# Antibody variants against a PAS domain-containing protein

The target is a PAS domain-containing protein from Bacteroidota: MPDLNLYNESLKNADLKDKSIIMPLMSWDIYSNYYQDLKAQNADFSQLTDLKIGYNWDLKIDLLEELQNNDTILVTNVDLKIEFASQGILEMTGYLPEEVIGKSPKMFQGEKTSEEKRQQIKEAILAQKPFEATVVNYRKSGETYDCHIRSFPVFNKKGQLSHFIALEKAA

The starting antibody Fv, with each chain numbered sequentially: VH: QVQLVQSGAEVKKPGASVKVSCKASGYTDLLSYYNWVRQAPGQGLEWMGEIFFLTGSTYYDEKFQGRVTMTRDTSISTAYMELSRLRSDDTAVYYCAREEDFFENGLAYWGQGTTVTVSS VL: DIQMTQSPSFLSASVGDRVTITCRASQSVLSNLAWYQQKPEKAPKRLIYKASTLSSGVPSRFSGSGSGTEFTLTISSLQPEDFATYYCQQDGDLPFTFGQGTKLEIK

A model of the two together, with the target as the first chain:
């Protein structure tokens, strides 16, 4: 049986922010899916926290909030290889998280991604600056979609560039 | 347009080292990986390793671990490959190659190749 | 390491023929597969990347297909300048690896 205490705690936190939320009658199928989503989110948060601690990130954003507000979080090292992908990447792109680890984010881009956007991304990476844009990406099937990306460098507490984080939503 | 121009042919004795240079002209992409690929006479292509031009980080094929060193100098847009303790089966044409840029897969640009002959 | 096996190793064909070369990976490389053409004493030239995307300047008679472990390069109507050796390469997992090559000769 799913952990009803974890489910109830999640409902409290969400419901306190939105006082108009009405508790629906839930079927067992709906409850089970919601519980699986919570487990996936908690696993993602645990892994991101391990990265933050392990690499001594000087990071002020709320990682759990960003997991909730975005379809996917990607983390790359300084060589632009993916070290982490949240579980939401499967639904957004068709790739499993384990299929993208060690790969370059260019695996999601292609011919229809504009050269102007590509140049903007390169400049931001080289300047170690935040970047926000909507770009054309490719699912595993080859289907294009608009991806809103908010990316930024992550420094350790010694001020050294450690990683890049990308917060992504399908448009 | 990008061109990769490699250093000239080398003749070496067994046990020596060789250092091959690869200079990019035209557009230089710091966010690309330079690859080194060799081809022995009458044989296929053999991948040796890569270097990320921005950071200098490398990955070498296990076959060459301990004998190969890849470096680069971003100020002159040049990648280098050094192979030490040469033996006769290192006789090959050595290519540098790189991807188009951060956003395009595969080795879009190839140098002309550098013939290294190791004769006893 | 991912082994890349090309088939056939050698192919004899006539101008105008449809030619198919197959590349098989020992484990999935997703779509991280490129095809190269190499003529004698020349550097390789990229034909196809990401399994099916045609490189700029490559004639449309060349096409690539496949994903996972099975990939195909097709030349729809062979031209005299297409007689060369063809290589596939996976560029998904380090170390990257080439197939052994397919030599395409005029019949």
């Amino acid at each position: 049986m799913p952990d009803l205490n974890l489910y109830n705690e999640s409902l409290k936190n969400a419901d306190l922010k939105d006082k108009s939320i009405i508790m629906p009658l839930m079927s067992w199928d709906i409850y089970s899916n919601y519980y699986q989503d919570l487990k996936a989110q908690n696993a993602d948060f645990s892994q991101l926290t391990d990265l933050k601690i392990g690499y001594n990130w000087d990071l002020k954003i709320d990682l759990l909030e960003e997991l909730q507000n975005n379809d996917t979080i990607l983390v790359t090292n300084v060589d632009l290889k993916i070290e982490f992908a949240s579980q939401g990447i499967l639904e957004m792109t068709g790739y499993l998280p384990e299929e993208v680890i060690g790969k370059s984010p260019k695996m999601f881009q292609g011919e229809k991604t504009s050269e102007e956007k590509r140049q903007q991304i390169k400049e931001a990476i080289l300047a170690q600056k935040p970047f926000e844009a909507t770009v054309v990406n490719y699912r595993k099937s080859g289907e294009t979609y608009d991806c809103h990306i908010r990316s930024f460098p992550v420094f350790n507490k010694k001020g050294q560039l450690s990683h890049f984080i990308a917060l992504e939503k399908a448009a | 347009q990008v061109q990769l121009v490699q250093s000239g042919a080398e003749v070496k004795k067994p046990g020596a080292s060789v250092k091959v240079s690869c200079k990019a002209s035209g557009y230089t992409d710091l966010l690309s990986y330079y690859n080194w690929v060799r081809q022995a006479p009458g044989q296929g292509l053999e991948w040796m390793g890569e270097i990320f031009f921005l950071t200098g980080s490398t990955y070498y094929d296990e076959k060459f671990q301990g004998r190969v060193t890849m470096t680069r100098d971003t100020s002159i847009s040049t990648a280098y490959m050094e192979l030490s303790r040469l033996r006769s089966d290192d006789t090959a044409v050595y290519y540098c190659a790189r991807e188009e840029d951060f956003f395009e897969n595969g080795l879009a640009y190839w140098g002309q190749g550098t013939t290294v002959t190791v004769s006893s | 390491d991912i082994q890349m096996t090309q088939s056939p190793s050698f192919l004899s064909a006539s101008v105008g023929d449809r030619v198919t070369i197959t590349c098989r990976a020992s484990q999935s490389v997703l779509s991280n597969l490129a095809w190269y053409q190499q003529k004698p004493e020349k550097a390789p030239k990229r034909l196809i990347y990401k399994a099916s995307t045609l490189s700029s300047g490559v004639p449309s008679r060349f096409s690539g297909s496949g994903s996972g472990t099975e990939f195909t390069l097709t030349i729809s109507s062979l031209q005299p300048e297409d007689f060369a050796t063809y290589y596939c390469q996976q560029d998904g997992d380090l170390p990257f690896t080439f197939g052994q090559g397919t030599k395409l000769e005029i019949k």

All structures and outcomes here come from computation, and none has been measured in an experiment.

1. What does heavy F102M, in CDR-H3, do to the starting design? Prediction: the modelled interface improves, and this mutant becomes the incumbent, the design on which further swaps are made. Heavy Phe102 rests against target Leu80, Pro105 and Ile125. Methionine keeps Leu80 and Ile125 and trades Pro105 for Lys122, while light Leu30 loses touch with target Glu99. A flexible hydrophobic chain may fit between the target's strand and helix better than a rigid ring.

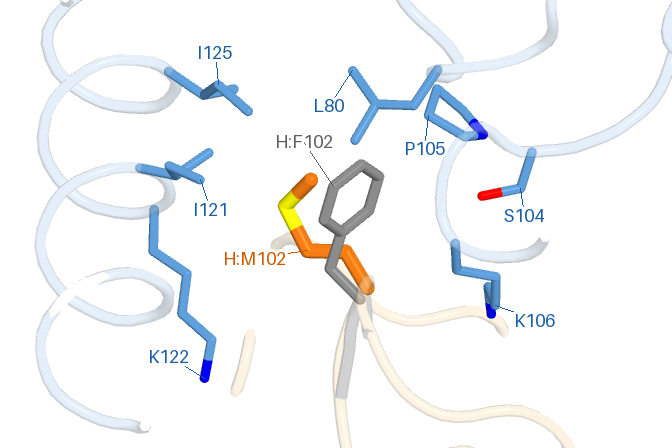
Heavy F102M near target Leu80, Pro105, Lys122 and Ile125, with the old side chain gray, the new one orange and target residues blue. The close-ups each come from a single predicted structure, whose polar contacts are dashed; the description keeps to bonds found in a majority of the models.

2. Does heavy S57G, which removes a CDR-H2 side chain, matter? Prediction: the swap is harmless but brings no gain, so the incumbent stays. Heavy Ser57 hydrogen-bonds to target Asp79, which glycine only grazes. The bond may be dispensable because heavy Thr55 also bonds to that loop residue.

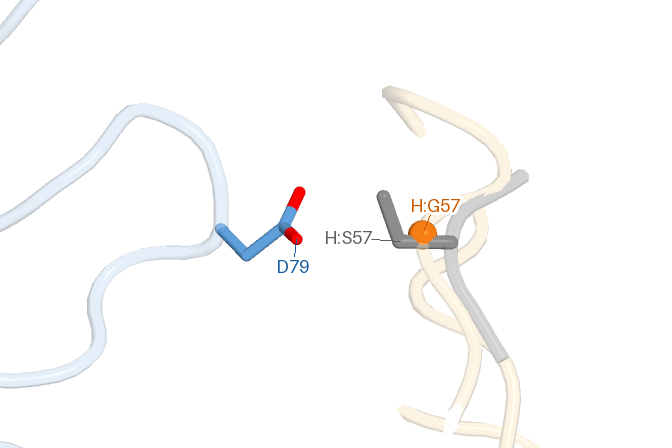
Heavy S57G beside target Asp79.

3. What follows when heavy F103Y adds a hydroxyl to a CDR-H3 ring? Prediction: the mutant comes out far behind. Heavy Phe103 lies against target Gln109 and the helix residues Arg118, Ile121 and Lys122. With tyrosine the antibody cannot be placed reliably, so there are no new contacts to compare. The site may lack room or a bonding partner for the hydroxyl.

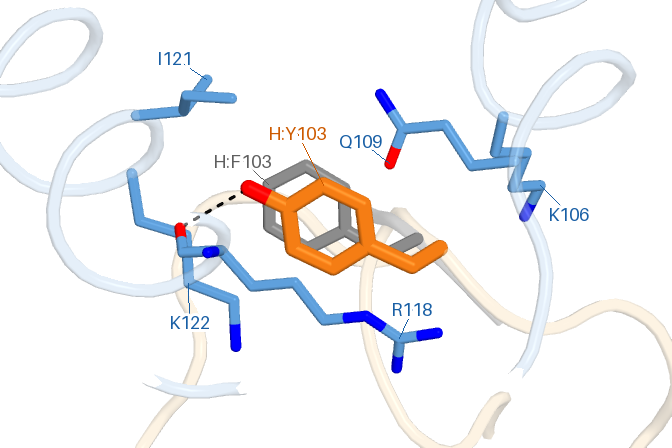
Heavy F103Y among target Gln109, Arg118, Ile121 and Lys122.

4. How does heavy D29S fare in CDR-H1? Prediction: it gives a poorer predicted binder and is dropped. Heavy Asp29 forms a salt bridge with target Lys122, whereas the shorter, neutral serine hardly reaches that lysine. Losing the charge pair is the likely cost.

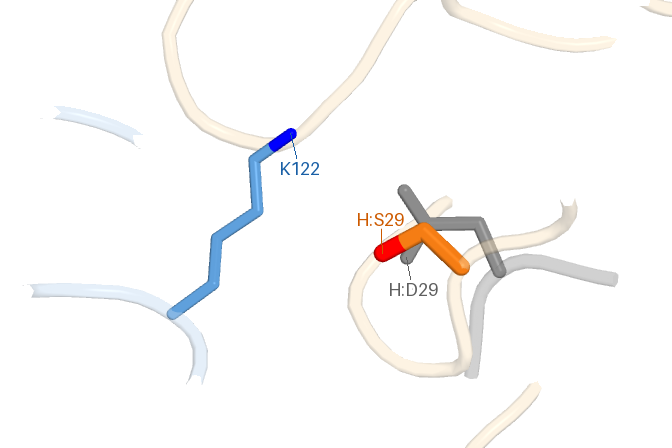
Heavy D29S beside target Lys122.

5. What about heavy Y33L + light G92F, in CDR-H1 and CDR-L3? Prediction: the mutant is about level with the incumbent, and neither swap is kept. Heavy Tyr33 hydrogen-bonds to the backbone of target Asp79 and leans on Lys81; leucine loses the bond and only brushes Lys81. Light Phe92 covers target Lys103, which glycine scarcely met. Elsewhere, light Leu30 gains target Lys140, heavy Met102 loses target Lys122, and heavy Phe103 loses target Gln109. Gains and losses may cancel.

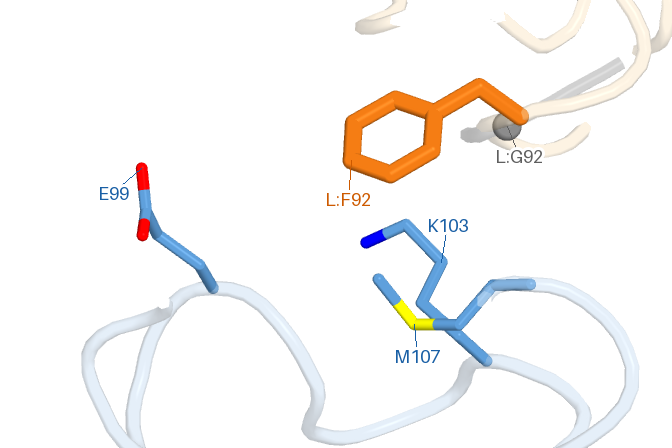
Light G92F near target Glu99, Lys103 and Met107.

6. What is the effect of heavy F103G, which leaves this CDR-H3 position without a side chain? Prediction: the modelled interface deteriorates sharply. The ring's packing disappears and the antibody shifts, with heavy Gly103 and Glu100 making backbone hydrogen bonds to target Lys106. Heavy Met102 moves from target Leu80 and Lys122 to Gly110 and Arg118, and heavy Asp101 stops packing against Lys122. The new contacts apparently cannot replace the ring.

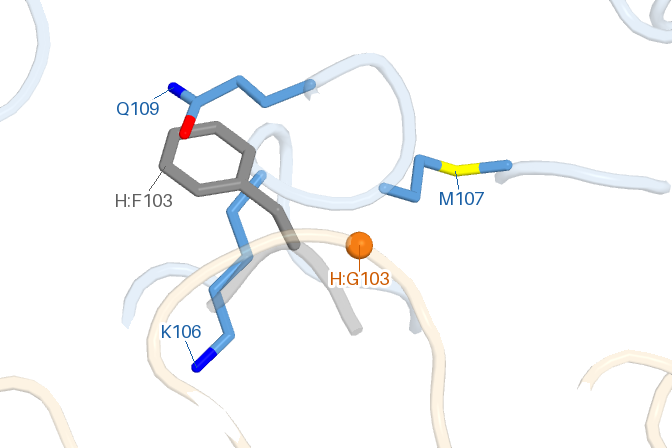
Heavy F103G in superimposed models, with target Lys106, Met107 and Gln109.

7. Where does heavy Y33F + light D93G, in CDR-H1 and CDR-L3, stand? Prediction: it comes out behind the incumbent. Heavy Phe33 still meets target Lys81 but lacks the hydroxyl that bonded to the Asp79 backbone. Light Gly93 gives up the aspartate's salt bridge to target Lys103, although light Gly92 gains a backbone hydrogen bond to that lysine. Each swap removes a polar contact, so either or both could be responsible.

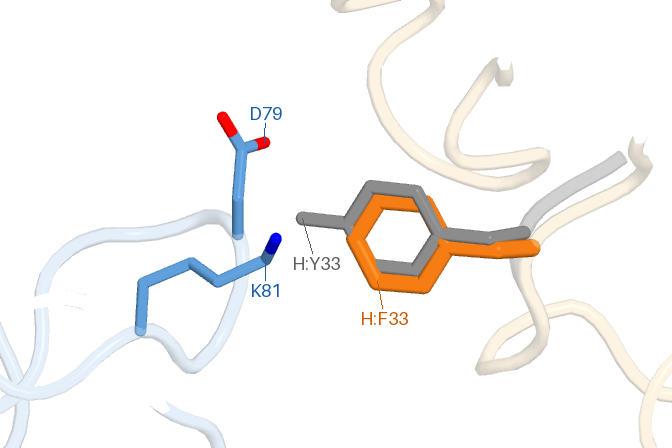
Heavy Y33F beside target Asp79 and Lys81.

8. Does heavy T55S, the removal of a methyl group in CDR-H2, change anything? Prediction: the swap is harmful. Heavy Thr55 both hydrogen-bonds to target Asp79 and nestles against Val78, and serine keeps only the bond. The small nonpolar contact with the valine therefore seems to count.

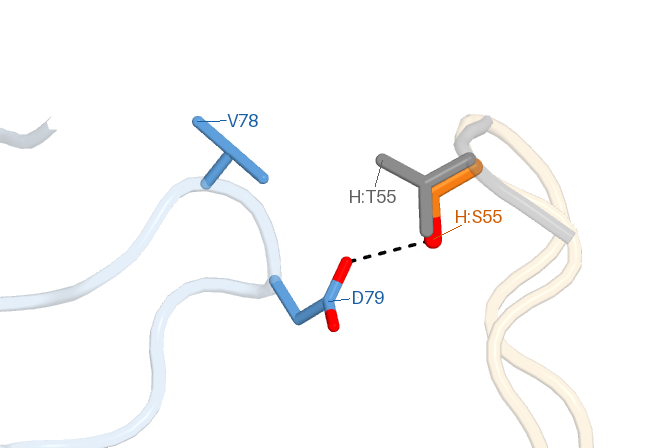
Heavy T55S beside target Val78 and Asp79.

9. What comes of reversing a CDR-H2 charge with heavy E50R? Prediction: the mutant is expected to bind far worse. Heavy Glu50 forms a salt bridge with target Lys81, and the arginine version yields no trustworthy arrangement of the complex. A longer, positive side chain facing that lysine plausibly replaces attraction with repulsion and crowding.

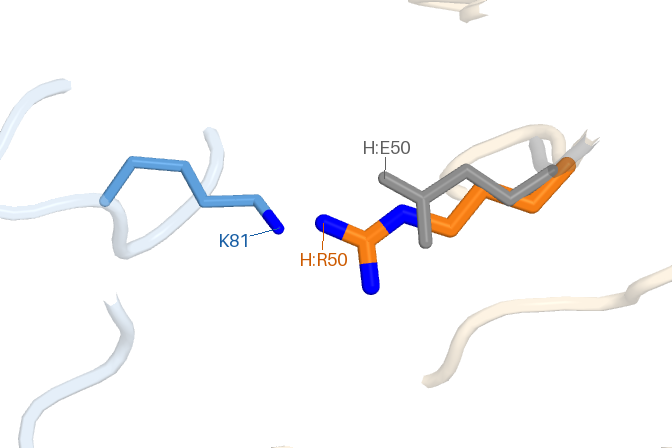
Heavy E50R in superimposed models, with target Lys81.

10. How does heavy L31W + light L30I, in CDR-H1 and CDR-L1, compare? Prediction: it falls far behind. In the incumbent, heavy Leu31 sits among target Leu80, Lys122, Ile125 and Leu126, and light Leu30 touches target Tyr95. The mutant's placement is too uncertain to read contacts from. Tryptophan may be too large for the leucine's niche, but neither swap is tested alone.

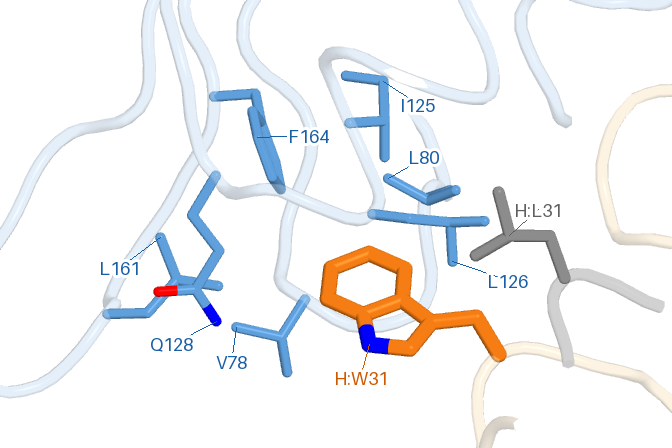
Heavy L31W among target Val78, Leu80, Ile125 and Leu126.

11. What if heavy F103E puts an acid in place of the CDR-H3 ring? Prediction: the swap is very harmful. Although the ring's partners include the positive target residues Arg118 and Lys122, glutamate pairs with neither and only skims Lys106. Heavy Asp101 and Met102 lose their packing against target Lys122, as does heavy Asn105 against target Lys106, while light Gly92 gains a backbone hydrogen bond to target Lys103. Together with tyrosine and glycine, this suggests a site that needs nonpolar bulk of a particular shape.

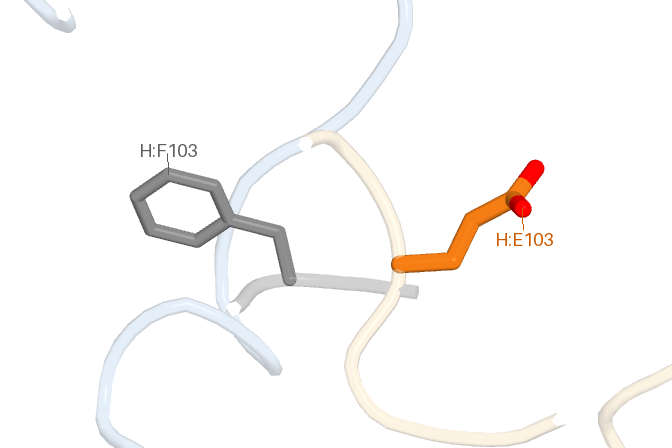
Heavy F103E in superimposed models.

12. What comes of reversing a CDR-H3 charge with heavy E100K? Prediction: the mutant is expected to bind better, and it becomes the incumbent, carrying heavy F102M with it. Heavy Glu100 has no lasting target contact, whereas lysine forms a salt bridge with Glu115 on a target helix. Light Leu30 also regains target Glu99. The new pair seems to outweigh the like charges now close together: heavy Lys100 with target Arg118, and heavy Asp101 with target Glu115.

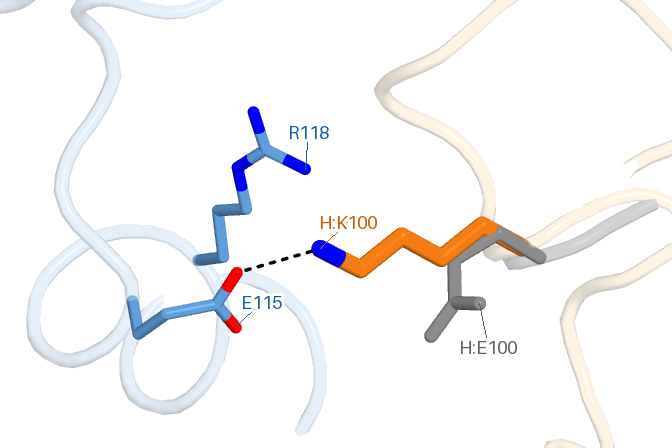
Heavy E100K near target Glu115 and Arg118.

13. How does the new incumbent respond to heavy Y33G in CDR-H1? Prediction: the modelled interface deteriorates greatly. Glycine keeps none of the tyrosine's contacts with target Asp79 and Lys81, and the salt bridge from heavy Glu50 to Lys81 also goes, though light Leu30 picks up target Lys103. That bridge survives in the mutants with leucine or phenylalanine here, so bulk at heavy position 33 may help hold it in place.

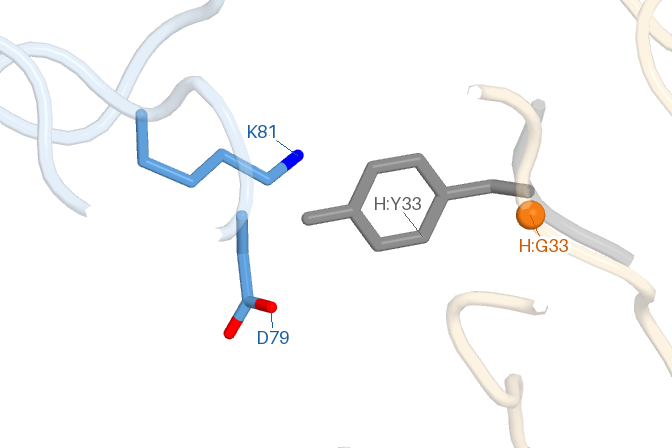
Heavy Y33G beside target Asp79 and Lys81.

14. What does heavy F103P + light D93G do in CDR-H3 and CDR-L3? Prediction: it makes a much poorer predicted binder. The swaps remove the ring that lies on the target helix and the acid that pairs with target Lys103, and no dependable model of the complex emerges. The other replacements of heavy Phe103 make proline a likely cause, though the light swap may contribute.

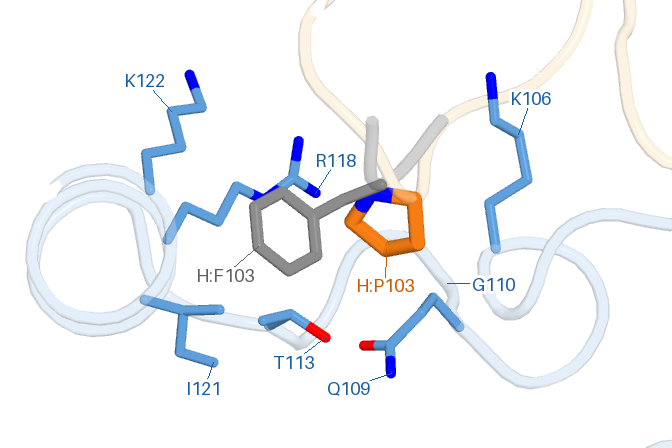
Heavy F103P in superimposed models, with target Gln109, Arg118, Ile121 and Lys122.

15. How does heavy N105L + light N32L, in CDR-H3 and CDR-L1, fare? Prediction: the mutant comes out ahead and becomes the incumbent. Heavy Leu105 lies against target Lys106, as the asparagine did. Light Leu32 settles onto target Lys103 and Met107, which light Asn32 hardly reached, and light Leu30 adds a contact with Lys103. Leucine probably suits the methionine and the lysines' hydrocarbon stems, but the credit belongs to the pair of swaps.

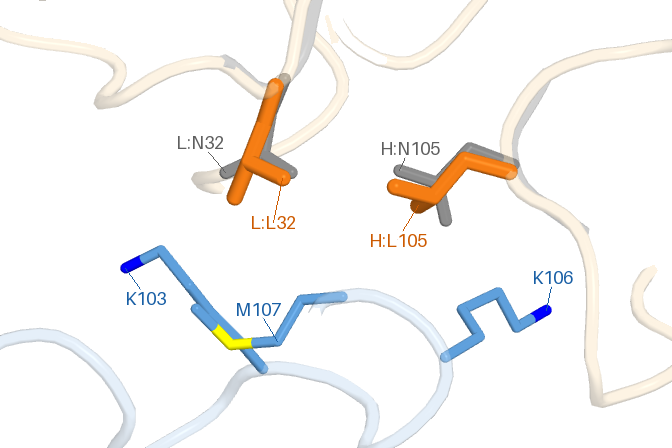
Heavy N105L + light N32L near target Lys103, Lys106 and Met107.

The best design overall carries heavy E100K + F102M + N105L and light N32L. Its interface is modelled with confidence, and it is predicted to bind far better than the start: VH: QVQLVQSGAEVKKPGASVKVSCKASGYTDLLSYYNWVRQAPGQGLEWMGEIFFLTGSTYYDEKFQGRVTMTRDTSISTAYMELSRLRSDDTAVYYCAREKDMFELGLAYWGQGTTVTVSS VL: DIQMTQSPSFLSASVGDRVTITCRASQSVLSLLAWYQQKPEKAPKRLIYKASTLSSGVPSRFSGSGSGTEFTLTISSLQPEDFATYYCQQDGDLPFTFGQGTKLEIK

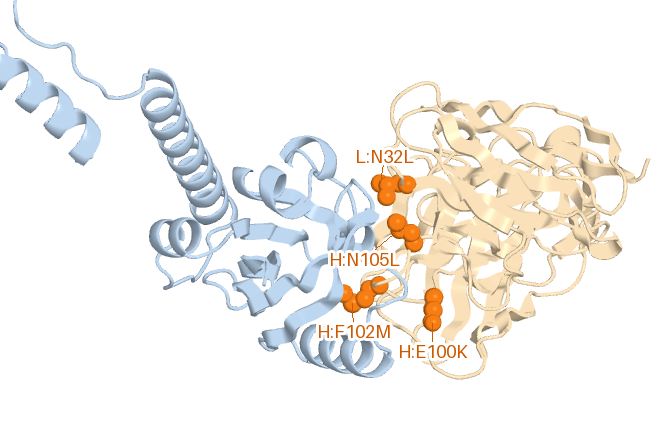
The whole final complex, with the target pale blue, the binder pale orange and the side chains that differ from the start as orange spheres.

Against this target, the predictions favor closely fitted nonpolar side chains over Leu80 and the helix face bearing Ile121, Lys122, Ile125 and Leu126. Heavy Phe103 is preferred to every replacement tried, and methionine is preferred to phenylalanine at heavy 102. Heavy Leu30, Leu31, Phe52 and Leu54 complete this cover. Leucines at heavy 105 and light 32, taken together, suit target Lys103, Lys106 and Met107.

Around that packing, the predictions favor complementary charges: acids at heavy 29 and 50 for target Lys122 and Lys81, and lysine at heavy 100 for target Glu115. Light Asp93 and heavy Glu99 pair with target Lys103 and Lys106, though neither is tested alone. The target stretch from Val78 to Lys81 is well served by threonine at heavy 55 and a sizeable residue such as tyrosine at heavy 33, while the side chain of heavy Ser57 appears optional.

The changes to avoid, by these predictions, are replacing heavy Phe103, reducing heavy Tyr33 to glycine, trimming heavy Thr55, neutralizing heavy Asp29 and placing a positive charge at heavy 50. Tryptophan at heavy 31 is also suspect, although it appears only alongside another swap.